Nanobody design against a DUF3223 domain-containing protein

An isoleucine on a helix, surrounded by polar and charged neighbours, marked the centre of the site on this target, a DUF3223 domain-containing protein from Pseudomonadota. All structures and binding effects described here were computed, and none was measured.

Target sequence: MAKKPFSLANGRSWSTRQEAIAHFTEMLGRYKVDETVPQGTDHDDLLALLQHYDRDVPQGQETKIGIGVERFAKGQCRGEGFTRPCFFVHRADGSSDDFSFIKAVRS

Starting nanobody: QVQLQESGGGLVQAGGSLRLSCKASGIDLSGLLLTWYRQAPGKERELVALIPSEDKTYTVDSVKGRFTISRDNVQNTVYLEMNNLKPEDTAVYYCNALDIEKDVEYWGQGTQVTVSS

Numbering ran sequentially along each chain, without an antibody scheme. In the starting model, binder L33 (CDR1), L98 and I100 (CDR3) gathered around that isoleucine, target I21. CDR2 lay along the same helix at target Q18, E19, A22, T25 and E26, while binder D103 and E105 in CDR3 formed salt bridges with target R106 and R84, respectively. Each candidate mutated the working design, the best nanobody so far, and was compared with it.

Y58W+L98R was predicted to diminish binding. In CDR2, W58 kept the tyrosine's contact with target E26 and added a hydrogen bond. In CDR3, leucine had touched target I21 and I102, whereas arginine lost I21 and brought its positive charge near target R84. Repulsion was a plausible cause, though neither mutation was tested alone.

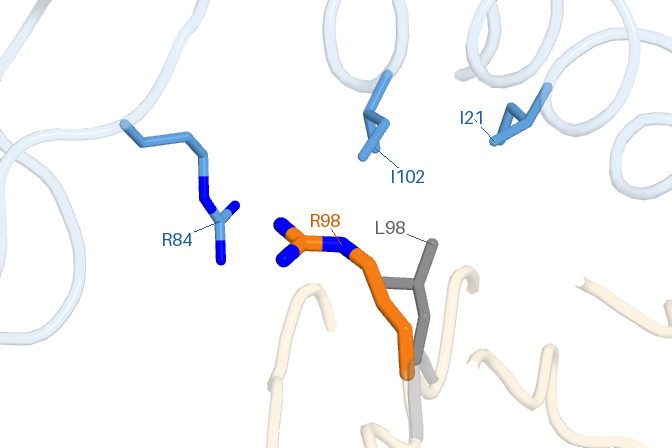
L98R beside target I21, R84 and I102, with the old side chain in gray, the new one in orange and target residues in blue. Here and below, any dashes link polar atoms that lie close in one sampled model; the text follows the consensus of the predictions, so the two can differ.

G31A+E101Y left predicted binding about the same. A31 in CDR1 only grazed target Q18, much as glycine had. Position 101 in CDR3 bonded to target R106 through the backbone, which probably explained why tyrosine could stand in for glutamate.

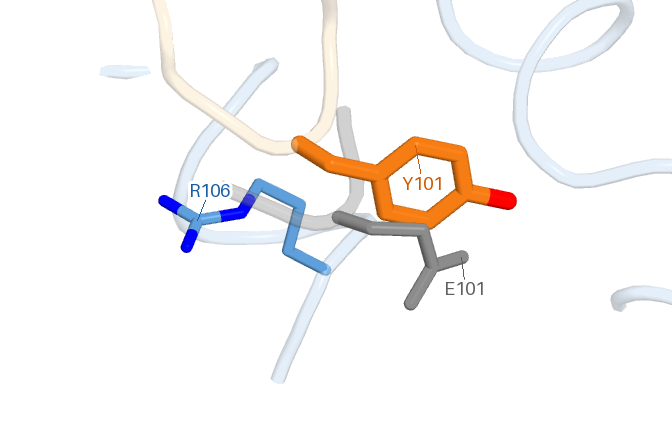
E101Y with target R106.

For L33I+D103N, the predicted effect was negative. I33 still met target Q18 and I21, but binder P52 lost contact with target E19. N103 stayed against target R106, without the charge needed for the aspartate's salt bridge. Either mutation could have contributed.

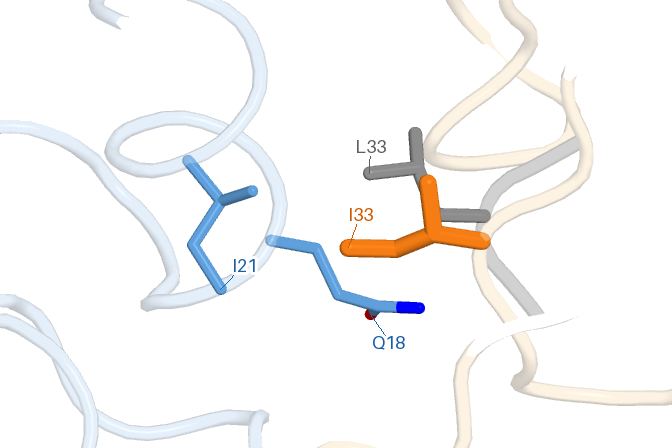
L33I with target Q18 and I21.

S53I made no appreciable difference to predicted binding. The CDR2 serine had only brushed target Q18 and E19. Isoleucine settled against E19, but a nonpolar side chain presumably gained little from such a polar patch.

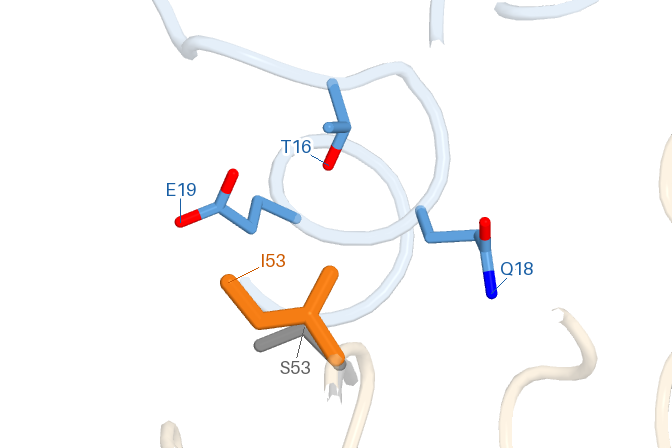
S53I with target T16, Q18 and E19.

The predicted effect of P52T+E105P was neutral. In CDR2, threonine gave up the proline's backbone hydrogen bond to target Q18 and its close fit against E19 and A22. P105 lost the salt bridge to target R84, and binder D103 lost its bridge to R106. Binder E54 reached target K3, but the contacts did not explain why so much loss was tolerated.

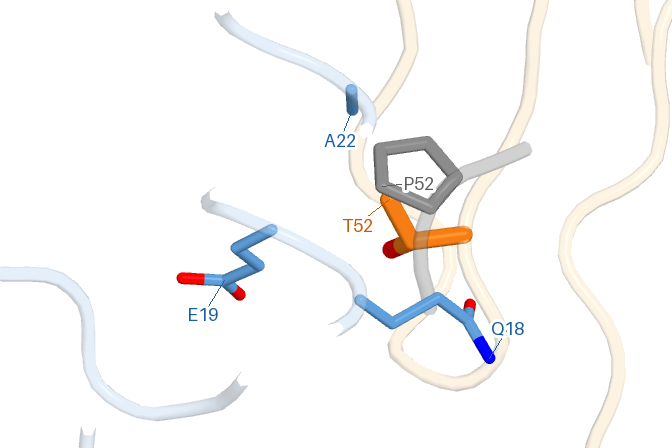
P52T with target Q18, E19 and A22.

G31H+L33Q was predicted to diminish binding sharply. H31 made no lasting contact. Q33 left the leucine's place against target Q18 and I21, touching A22 and hydrogen bonding to T25 instead. A polar amide was probably a poor substitute for leucine beside I21, although the histidine may have shared the blame.

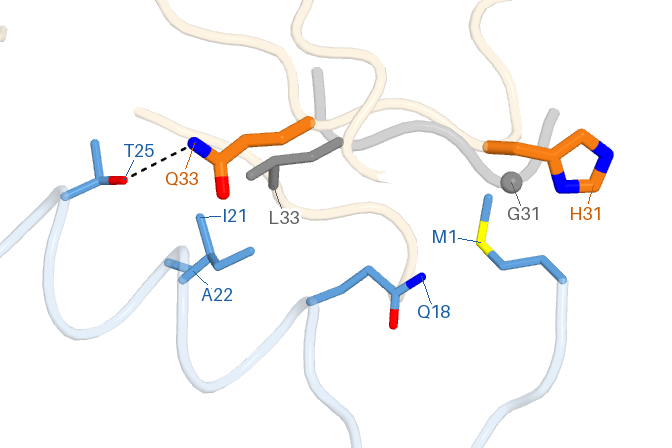
L33Q and G31H with target M1, Q18, I21, A22 and T25.

With L32G+Y58H, predicted binding held roughly steady. Glycine removed a CDR1 side chain that had scarcely reached target Q18, and histidine lay against target E26 as tyrosine had. A smaller ring seemed adequate there.

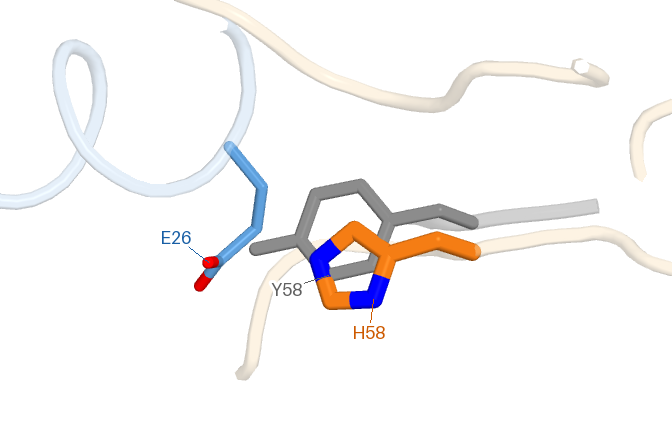
Y58H with target E26.

I100T+E105I had a negative predicted effect. The smaller, more polar T100 still touched target Q18 and I21 and kept its backbone bond to R106, but no longer rested against R17 or R106. I105 hardly reached target R84, and the salt bridges from binder positions 103 and 105 disappeared. The cost may have come from this general loosening of CDR3.

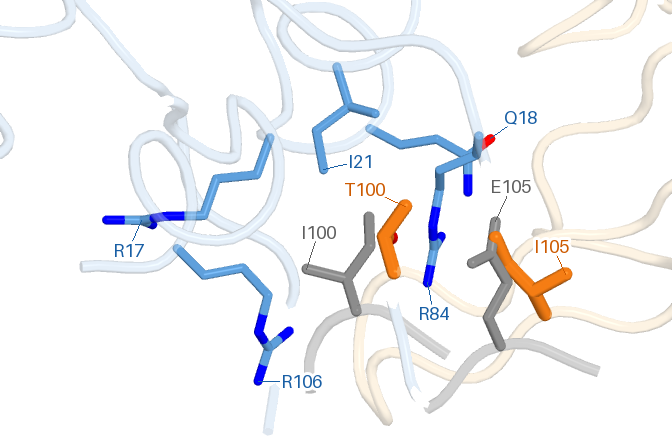
I100T and E105I with target R17, Q18, I21, R84 and R106.

S53H+E105D was predicted to weaken binding, even though H53 gained a hydrogen bond to target Q18 and D105 kept the bridge to target R84. Binder P52 lost target E19, and framework W107 lost target F82. The shorter acid may have shifted the fit, but its role was not isolated.

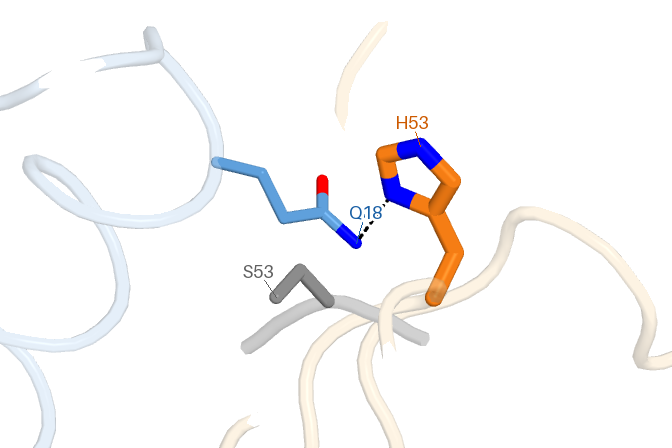
S53H with target Q18, the old binder laid onto the new pose.

The predicted effect of G31Q+E105Y was negative. Where glycine had made only glancing contact, Q31 hydrogen bonded to target K3 and, through the backbone, to Q18. Y105 exchanged the salt bridge for a hydrogen bond to target R84 and contact with R84 and I102. These additions apparently fell short of what was displaced.

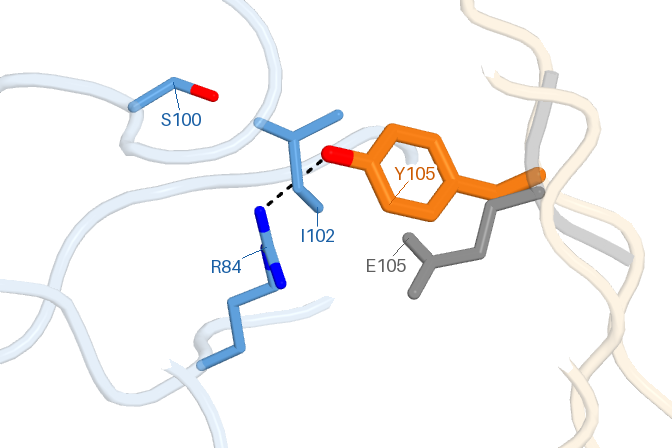
E105Y with target R84, S100 and I102.

S53K+I100M was predicted to diminish binding. K53 moved against target Q18 and made a backbone bond there, but formed no salt bridge with E19, which now had the like-charged binder E54 nearby. M100 kept the isoleucine's contacts except target I21. Both the repulsion and the lost hydrophobic contact were possible causes.

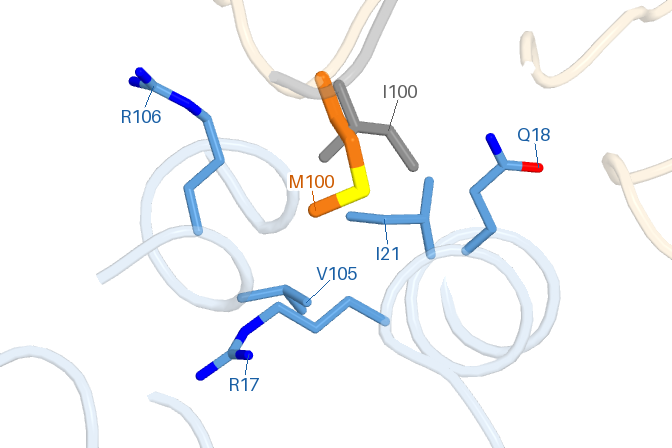
I100M with target R17, Q18, I21, V105 and R106.

L33I alone had a negative predicted effect. Like leucine, it touched target Q18 and I21, and binder P52 again lost target E19. Branching next to the backbone may have spoiled the fit. This mutation could therefore have accounted for the L33I+D103N result, leaving the aspartate's value unsettled.

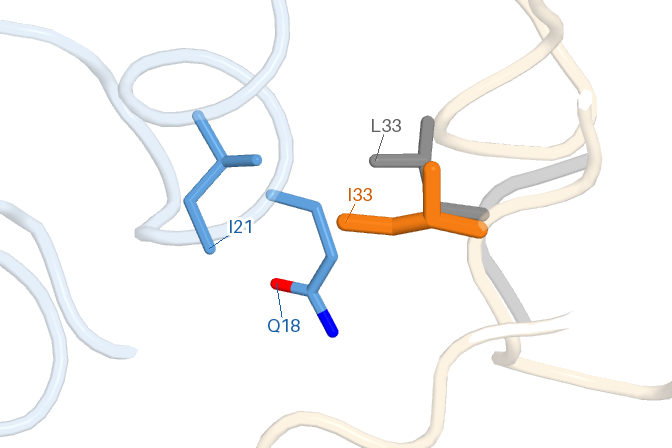
L33I with target Q18 and I21.

E105W was predicted to reduce binding. The indole lay against target R84 and I102 in place of the salt bridge. Bulk seemed a poor exchange for glutamate here, though charge could not be the whole story: the candidate with proline had held level, while the one with aspartate had not.

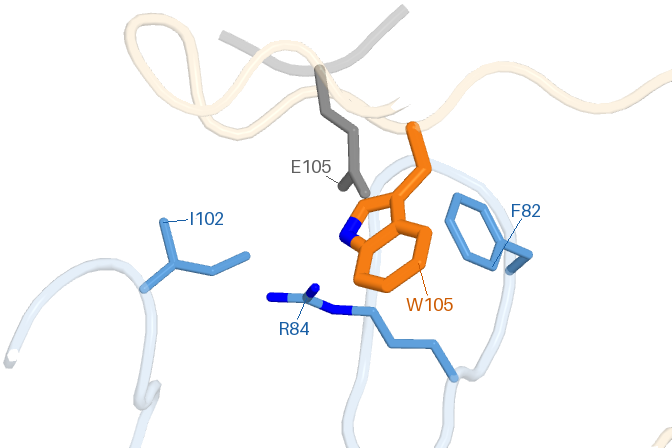
E105W with target F82, R84 and I102.

For L32Y, the predicted effect was negative. Tyrosine, like leucine, only skimmed target Q18, so the contacts offered no explanation. The larger ring may have disturbed CDR1 itself.

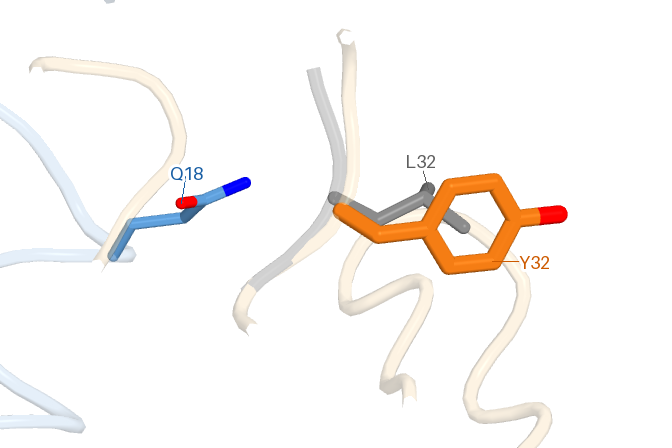
L32Y with target Q18.

D28S+G31T was predicted to boost binding, and it became the working design. Position 28 in CDR1 had no stable target contact before or after, and T31 only brushed target Q18. Elsewhere, binder L47 gained target G29, and binder S53 replaced P52 against target E19. The benefit may have been indirect, through loop shape, and could not be assigned to either mutation.

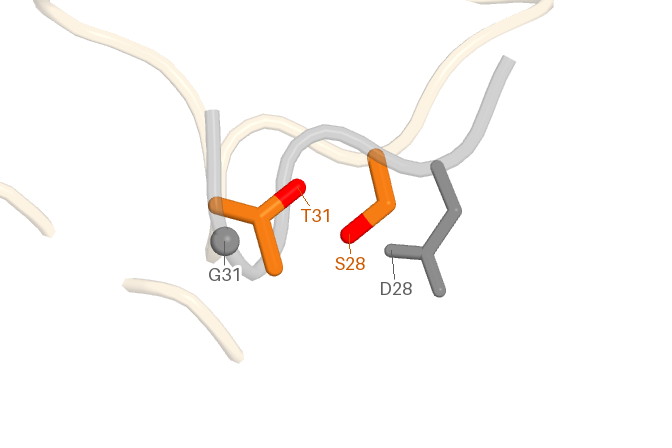
G31T and D28S, with no target residue close enough to be drawn.

K56R had a positive predicted effect and was carried forward. In the working design, this CDR2 lysine had only grazed target E19. Arginine formed salt bridges with both E19 and E26, and binder L50 also came against E26. Its long reach and broad guanidinium group probably suited it to spanning glutamates two helical turns apart.

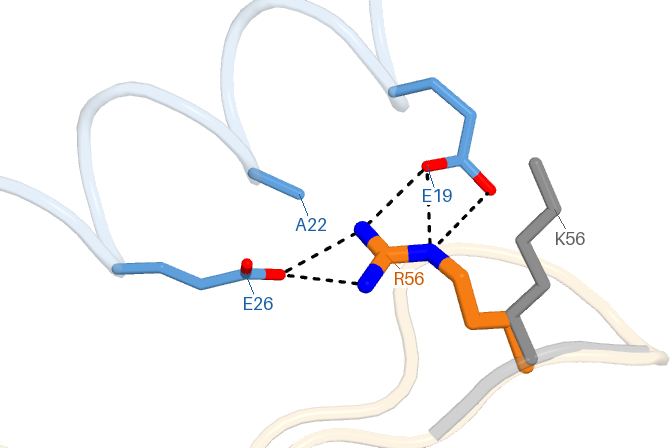
K56R with target E19, A22 and E26.

P52S+D103W was predicted to boost binding, and both mutations joined the working design. W103 gave up the salt bridge to target R106 but spread across R17, I21, I102 and R106. An indole suited such a patch of hydrophobic side chains flanked by arginines. S52 traded the proline's contacts with target Q18, E19 and A22 for a hydrogen bond to E19, while binder T31 and S53 gained hydrogen bonds to Q18. The share of each mutation remained unknown.

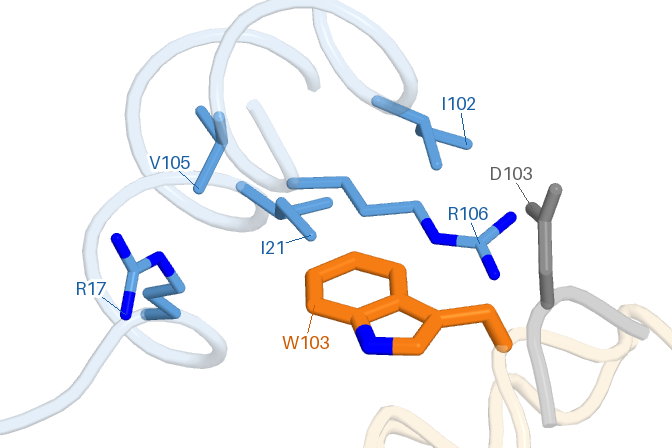
D103W with target R17, I21, I102, V105 and R106.

The predicted effect of S53T+R56Y was negative. T53 moved the serine's hydrogen bonding from target Q18 to E19. Y56 touched and hydrogen bonded to target E26, but the arginine's salt bridges were gone, and binder W103 lost target R17. Removing the positive charge between the glutamates was the likeliest cause, although the threonine was not tested separately.

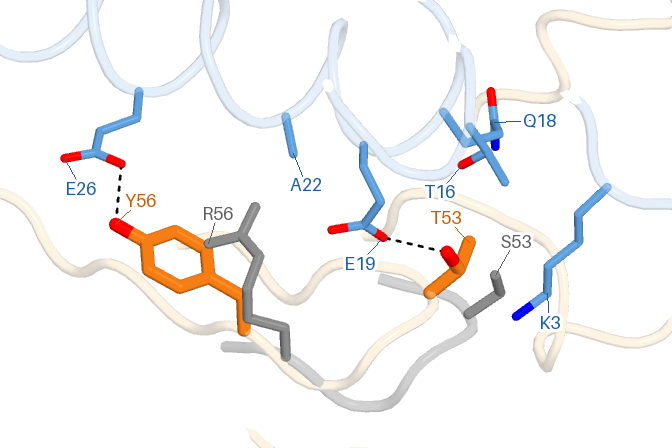
S53T and R56Y with target K3, T16, Q18, E19, A22 and E26.

The best design overall carried D28S+G31T+P52S+K56R+D103W. It was predicted to bind far better than the starting nanobody, with a confidently modelled interface.

Final nanobody: QVQLQESGGGLVQAGGSLRLSCKASGISLSTLLLTWYRQAPGKERELVALISSEDRTYTVDSVKGRFTISRDNVQNTVYLEMNNLKPEDTAVYYCNALDIEKWVEYWGQGTQVTVSS

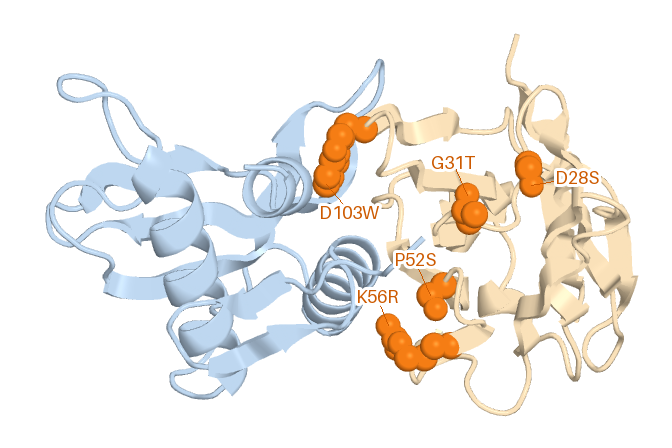
The whole final complex, with the target in pale blue, the binder in pale orange and side chains that differ from the start as orange spheres.

Against this target, the predictions favored nonpolar cover around I21 and charge pairing on either side. The best design covered that centre with binder L33, L98, I100 and W103, the tryptophan also reaching target R17, I102 and R106. Arginine at binder position 56 paired with target E19 and E26, the only gain traced to a single mutation, and glutamate at 105 paired with target R84. Small polar side chains at binder 31, 52 and 53 accompanied hydrogen bonding to target Q18 and E19. Binder L47 and L50 lay along the helix near target T25, a ring at 58 met E26, and framework R45 and W107 rested against F82.

The predictions disfavored isoleucine at binder position 33, tyrosine at 32 and tryptophan at 105. On the less certain evidence of paired mutations, they also argued against a polar residue at 33, a positive charge at 98, replacing I100 and removing the charge at 56. Extra hydrogen bonds alone were a poor guide, since several candidates gained them and were still predicted to bind more weakly.